The target is the alkaline phosphatase synthesis transcriptional regulatory protein PhoP, from unclassified Candidatus Omnitrophota, possibly a single domain of it: MTENSKSILVIDDEDDVCQIVKARFESLGYKVLTANEGVEGFRKIETSKPDVVLVDVRIPQGEDGLTFLRRLRSYRHDDIALQTRIRKTPVIILTGVGATMRSLFELEGISDYIEKPFDLVNLQTKVEQVLQSS

The starting binder is a 70-residue miniprotein: SVREYPPELRELLKEYYIYIARWRLEREARRTGGTPGDVERKLAEFIRWLEAHGVDLSLTFEEIYARALQ

The two are predicted to dock like this:
Amino acid sequence: MTENSKSILVIDDEDDVCQIVKARFESLGYKVLTANEGVEGFRKIETSKPDVVLVDVRIPQGEDGLTFLRRLRSYRHDDIALQTRIRKTPVIILTGVGATMRSLFELEGISDYIEKPFDLVNLQTKVEQVLQSS
Amino acid sequence: SVREYPPELRELLKEYYIYIARWRLEREARRTGGTPGDVERKLAEFIRWLEAHGVDLSLTFEEIYARALQ
């Protein structure tokens, strides 16, 4: 059964975070892509259309996570189906900014908001809940 | 289309931008051997700029950061 053929993109400047998440989800059969900054991450959304994106707000080049999310939600393309698909990409915010900022991101449409440091089992549960809903 | 943040969320946006600015300044200080005092001085400039101008939703964080600390 290929139910775990879903794809996950992790955008985080901390390569250790990217690799820990990648290792966990690849062992479960998911396809996992990584990016260390927002420009690369956005390009991978456009080309690979991941089923969920995990993004940290602290990205050293390009855009912070909120600006990234806003750009994603306002994505423009002549192909309306593609535009809609990319604008609706499920996003989980994975961040150390704390719970008080959640409302700021919820305004832009997120699937979940997970504080760092995170437990890998809890992360897996939340990611799989998003993937089951999509 | 342009989305405006409610007033209460604009204050959270300021706090968020201050958090990102602090992280950027601390990261740069670690890379260049800068001091905690340098970070705090620049952060105070950034905060003062935000208080004087507010958060312009048409600008990215990078654009605000550059303007506030030039």

The site combines a loop of the target, V57 to D64, with helical surfaces bearing L66, T67, R70 and the largely nonpolar M101, L104, F105 and L107. The binder lays its first helix across both parts, with L9, L12 and L13 on the nonpolar patch, Y16 in between, and Y19, I20, W23 and R27 along the loop. Every structure and every effect on binding described here comes from computation, not experiment.

## Position 16

Is the binder worse after Y16→L than the running best, for now the starting design? Yes, it is predicted to bind worse. The tyrosine hydrogen-bonds to the target's D64 and the backbone of L66. Leucine still touches the target's L66, M101, L104 and F105, but loses those bonds and the packing against V57 and D64. This spot seems to need reach and a polar tip as well as hydrophobic bulk.

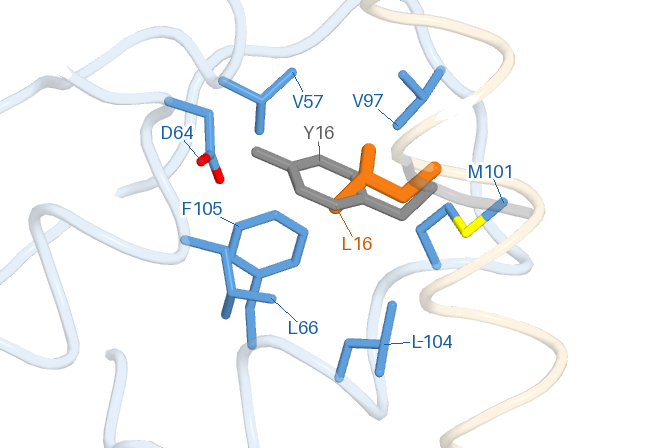
Y16→L near the target's D64, L66 and F105, with the old side chain gray, the new one orange and target residues blue. The close-ups each come from a single predicted structure, whose polar contacts are dashed; the description keeps to bonds found in a majority of the models.

## Position 15

Suppose a colleague thinks E15→D weakens binding: would you agree? Predicted binding is in fact comparable. Either acid only grazes the target's M101, so shortening this first-helix side chain probably gives up little.

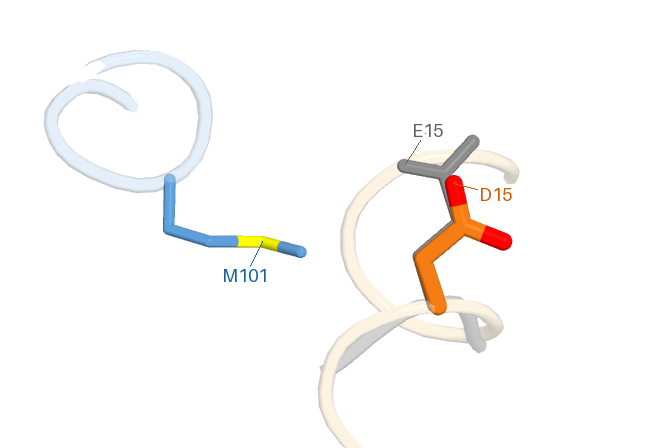
E15→D beside the target's M101.

## Positions 12, 15, 19 and 61

Are L12→I, E15→Q, Y19→M and F61→Y together favourable or unfavourable? Unfavourable, the prediction says. I12 adds contact with the target's L104, but M19 keeps only V97 where tyrosine also met R58, and the binder's I20 slips off the target's V57. Positions 15 and 61 stay marginal. No single replacement can be blamed.

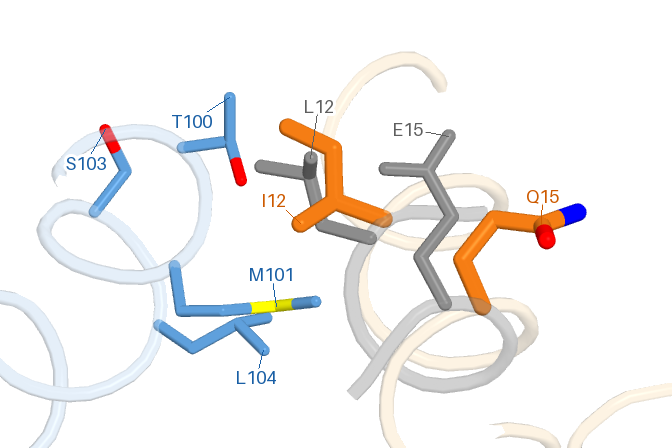
L12→I and E15→Q near the target's M101, S103 and L104.

## Position 57

Is binding preserved in the L57→P variant? Yes, it is expected to be essentially preserved. This binder loop goes from brushing the target's R70 to hydrogen-bonding it through the backbone. The binder's Y5 also trades its bond to the target's E108 for one to R70, with no evident net benefit.

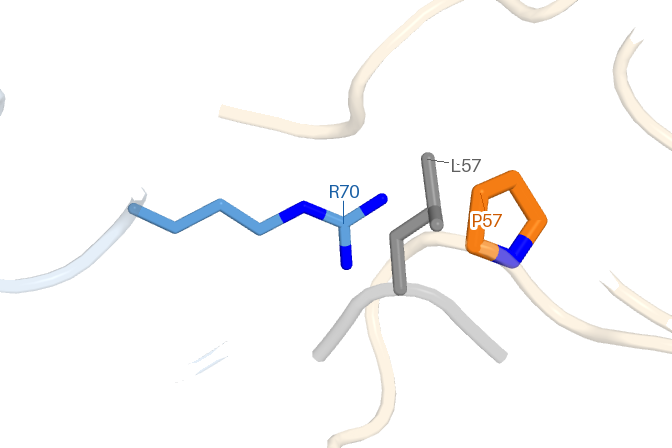
L57→P beside the target's R70.

## Position 19

Could you say whether Y19→E is a favourable change? It is computed to be neutral. The ring lies against the target's R58 and V97, whereas glutamate hardly reaches V97 and forms no salt bridge with R58. That ring packing appears dispensable.

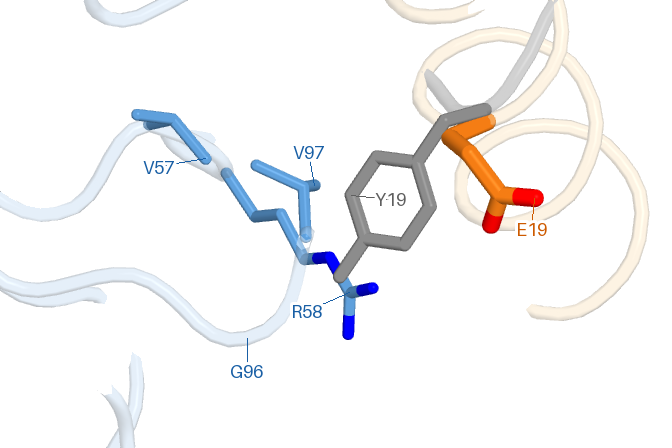
Y19→E near the target's R58 and V97.

## Positions 4, 45, 57 and 65

What is the likely effect of E4→D, E45→R, L57→P and Y65→L together? No real change is predicted. Binder positions 4, 45 and 65 make no lasting contact with the target before or after, and proline here only skims the target's R70, as leucine does.

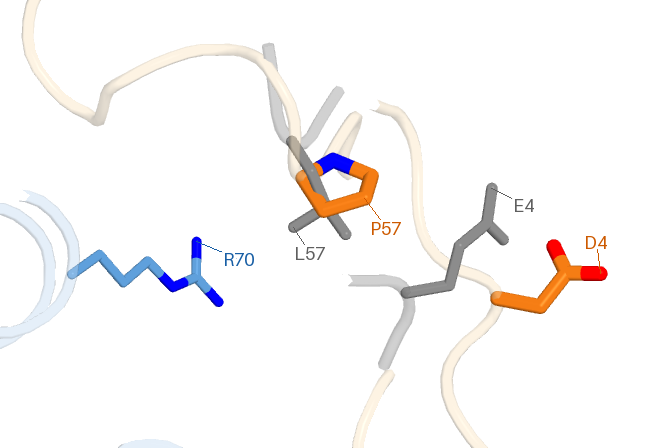
L57→P and E4→D, with the target's R70.

## Position 24

Is the binder worse after R24→H than the running best? No, it is predicted to bind better, and this variant becomes the running best. Arginine scarcely meets the target's P60. Histidine rests against P60 and G62 and hydrogen-bonds to the backbone of I59 and E63, while the binder's F61 settles against the target's G62 and D64. A compact ring that can donate and accept hydrogen bonds apparently suits this loop's exposed backbone.

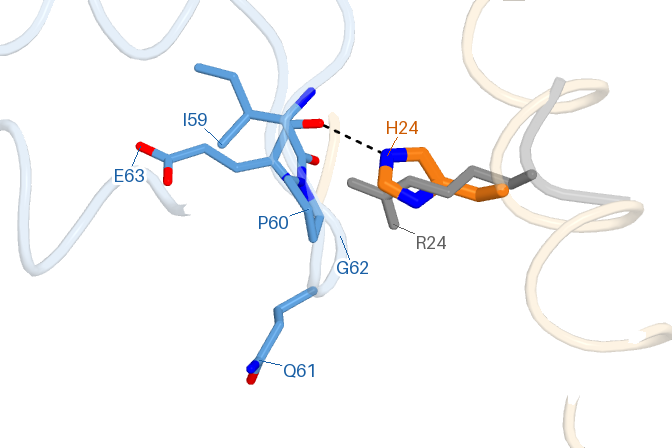
R24→H at the target's loop from I59 to E63.

## Position 9

Is it true that the L9→Q variant binds more poorly than the running best? No, modelled binding is comparable. Leucine packs against the target's L107, while glutamine only brushes S103, L104 and L107. This end of the first helix seems to tolerate a neutral polar side chain.

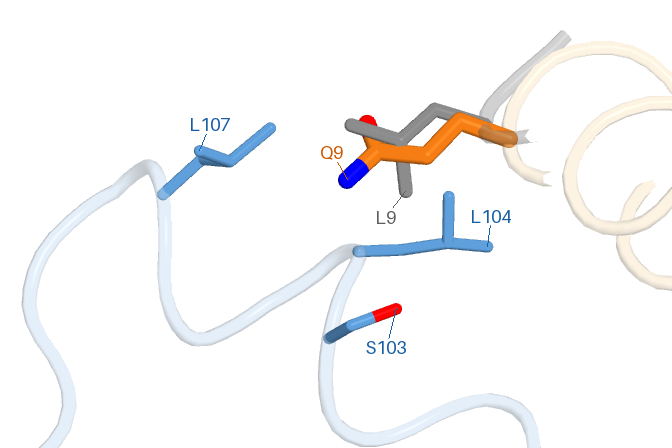
L9→Q near the target's S103, L104 and L107.

## Position 62

Is E62→A favourable or unfavourable for binding? It is predicted to be favourable, and is carried forward. This third-helix residue actually loses most of its contact with the target's G62, although the binder's L57 now leans on the target's R70. One plausible reason for the gain is that alanine removes a negative charge facing a target loop that carries E63 and D64.

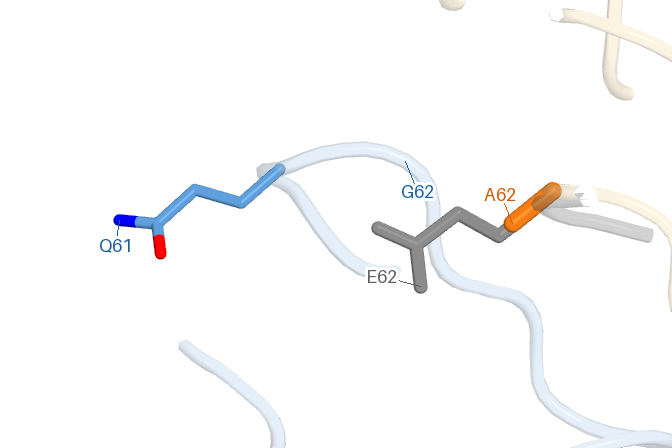
E62→A beside the target's Q61 and G62.

## Position 57 again

Does binding survive L57→E? Yes, it is expected to stay much the same. Glutamate might seem a natural partner for the target's R70, but it only grazes the arginine that leucine packs against. Opposite charges in the same neighbourhood do not guarantee a salt bridge.

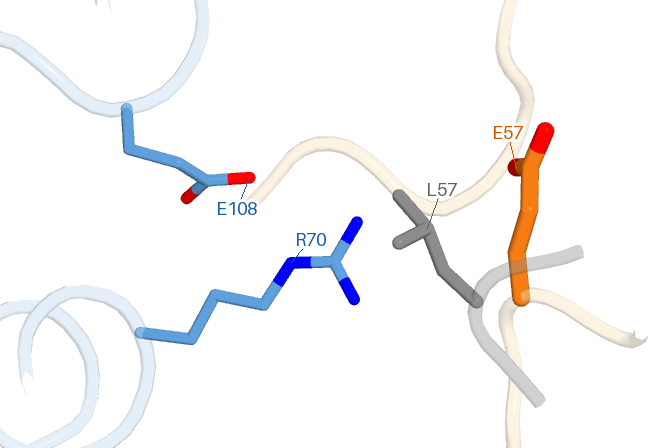
L57→E near the target's R70 and E108.

## Position 53

Would you call H53→N a favourable change? It is neither favourable nor harmful in the model. This second-helix position has no steady contact with the target in either form, and the accompanying loss of packing between the binder's L57 and the target's R70 seems to cost little.

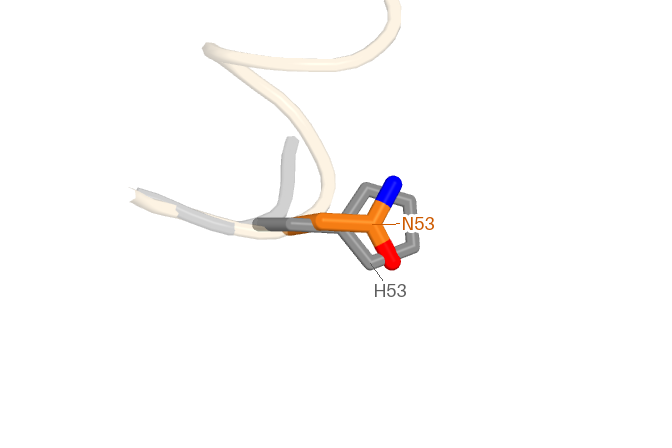
H53→N, with no target residue near enough to be drawn.

## Positions 5, 13, 19 and 27

What should we expect from Y5→M, L13→W, Y19→D and R27→W together? A large loss in predicted binding. There are new contacts: W13 packs against the target's L66, R70 and L104, and D19 forms a salt bridge with R58. But M5 gives up the tyrosine's hold on the target's L66, L104 and L107, and W27 gives up the arginine's salt bridge with D13 and its packing on P60. Losing a grip at both ends of the site probably outweighs the gains, though these effects cannot be separated.

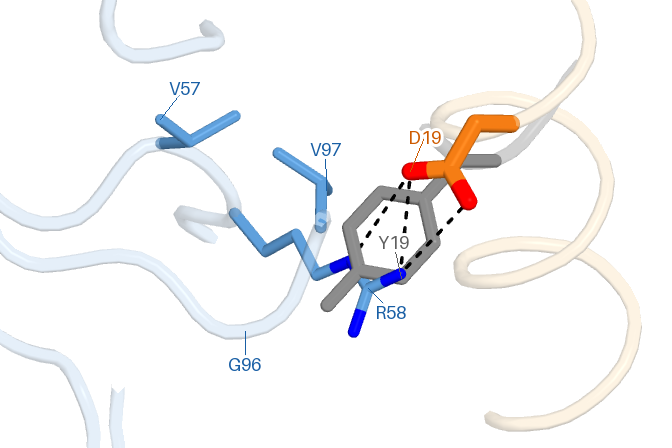
Y19→D near the target's R58 and V97.

## Positions 24, 57, 62 and 65

Is the binder worse after H24→R, L57→P, A62→E and Y65→L? Yes, it is predicted to bind worse. R24 bonds to the backbone of the target's G62 but lacks histidine's packing and its bonds to I59 and E63, and the binder's R27 loses its salt bridge with the target's D13. Since the replacements at 57 and 65 appeared harmless earlier, undoing the gains at 24 and 62 is the likelier cause.

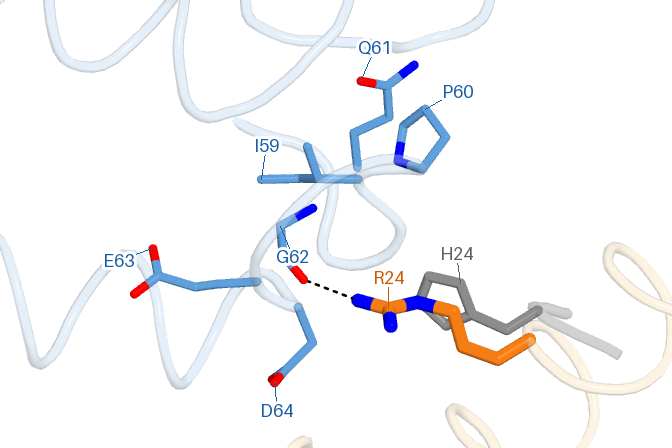
H24→R at the target's loop from I59 to D64.

## Position 6

Would a colleague be right that P6→S weakens binding? No, computed binding is comparable. This proline, in the binder's opening loop, only brushes the target's L107, and serine makes no steady contact. Neighbouring contacts shift to little net effect.

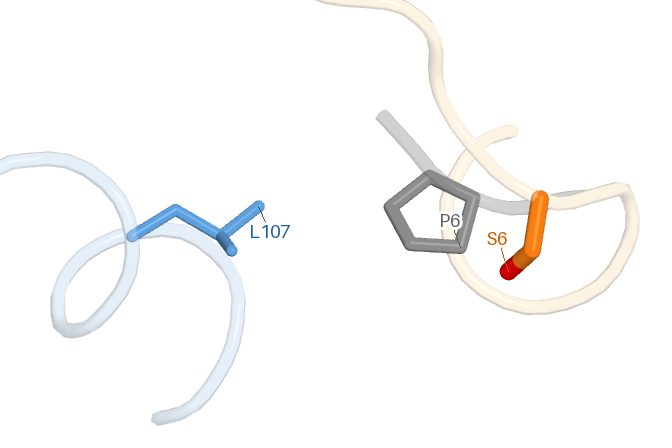
P6→S near the target's L107.

## Positions 10, 49, 57 and 65

Is the combination R10→L, W49→H, L57→V and Y65→F favourable or unfavourable? Favourable, by prediction, and all four replacements enter the running best. Binder positions 10, 49 and 65 have no steady target contact, and valine touches the target's R70 less than leucine does. The binder's L13 regains packing against the target's L104, but the contacts do not really explain the gain, and no one replacement earns the credit.

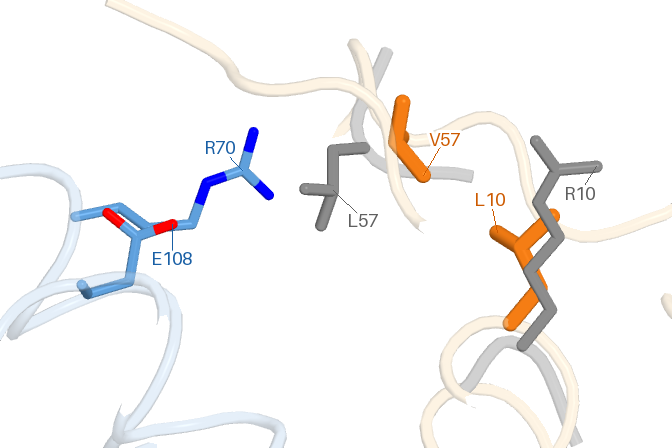
L57→V and R10→L, with the target's R70 and E108.

## Positions 5, 9, 16 and 61

Is binding preserved with Y5→W, L9→I, Y16→W and F61→K? No, it is predicted to fall sharply, and the binder can no longer be placed reliably on the target, so new contacts are unknown. Tryptophan is bulkier than Y16 and lacks the hydroxyl that can bond to the target's D64 and the backbone of G65 and L66. That makes it a suspect, but the other replacements may share the blame.

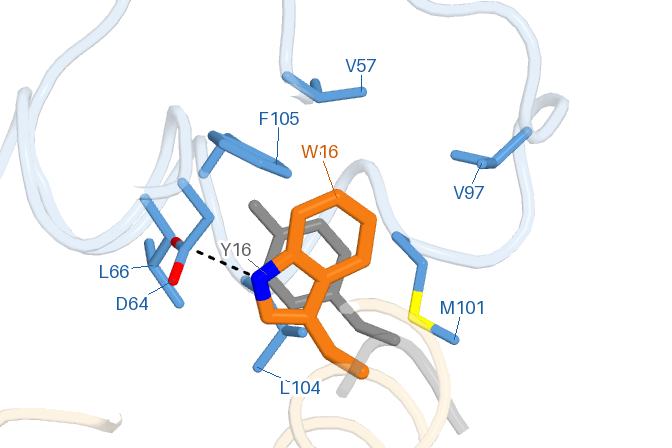
Y16→W among the target's V57, D64, L66, L104 and F105.

## Positions 9, 45, 57 and 62

Could L9→E, E45→R, V57→P and A62→E add up to a favourable change? No, the prediction is unfavourable. E9 trades packing against the target's S103 and L107 for a hydrogen bond to S103, P57 bonds to R70 through its backbone, and R45 stays clear of the target. A charge beside the nonpolar patch and the return of glutamate near the acidic loop may both hurt, but neither is tested alone here.

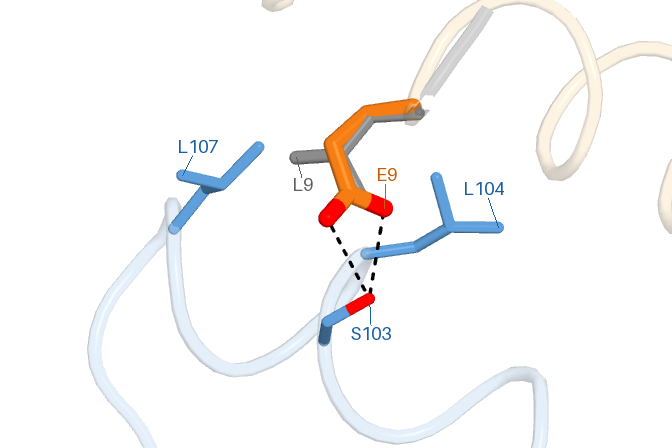
L9→E near the target's S103, L104 and L107.

## Position 6 again

What is the likely effect of P6→S on the present running best? Again, no real change is predicted. Neither side chain holds a contact with the target, and new packing between the binder's R3 and the target's E108 makes no evident difference.

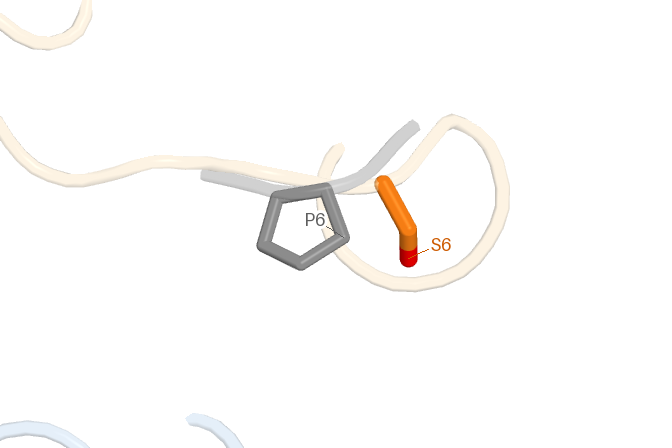
P6→S, with no target residue within drawing range.

## What the target wants

The best design overall carries R10→L, R24→H, W49→H, L57→V, E62→A and Y65→F, and is predicted to bind far better than the start, with a confidently modelled interface: SVREYPPELLELLKEYYIYIARWHLEREARRTGGTPGDVERKLAEFIRHLEAHGVDVSLTFAEIFARALQ

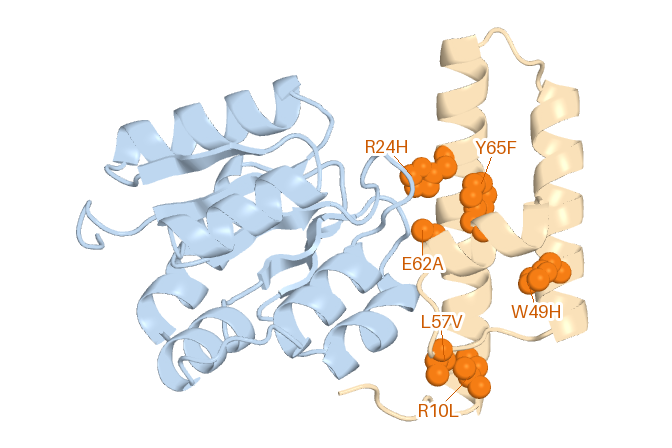
The final complex, with the target pale blue, the binder pale orange and side chains that differ from the start as orange spheres.

The predictions favour an interface carried by the binder's first helix. They favour tyrosine at 16, packed among the target's V57, L66, L104 and F105 and bonded to D64 and the nearby backbone, and histidine at 24, bonded to the backbone of the target's I59 and E63. The binder's I20 and W23 cover the same loop while R27 pairs with the target's D13, and Y5, L9, L12 and L13 supply nonpolar surface against M101, L104 and L107. Support for these residues is less direct, since it comes mostly from contacts and combined replacements.

At binder position 62, the predictions prefer a small, uncharged side chain. Positions 6, 15, 19, 53 and 57 tolerate the single replacements tried, and 9 accepts glutamine. They argue against leucine at 16, arginine at 24 and glutamate at 62 and, more tentatively, against tryptophan at 16, a charge at 9, or giving up Y5 and R27 together.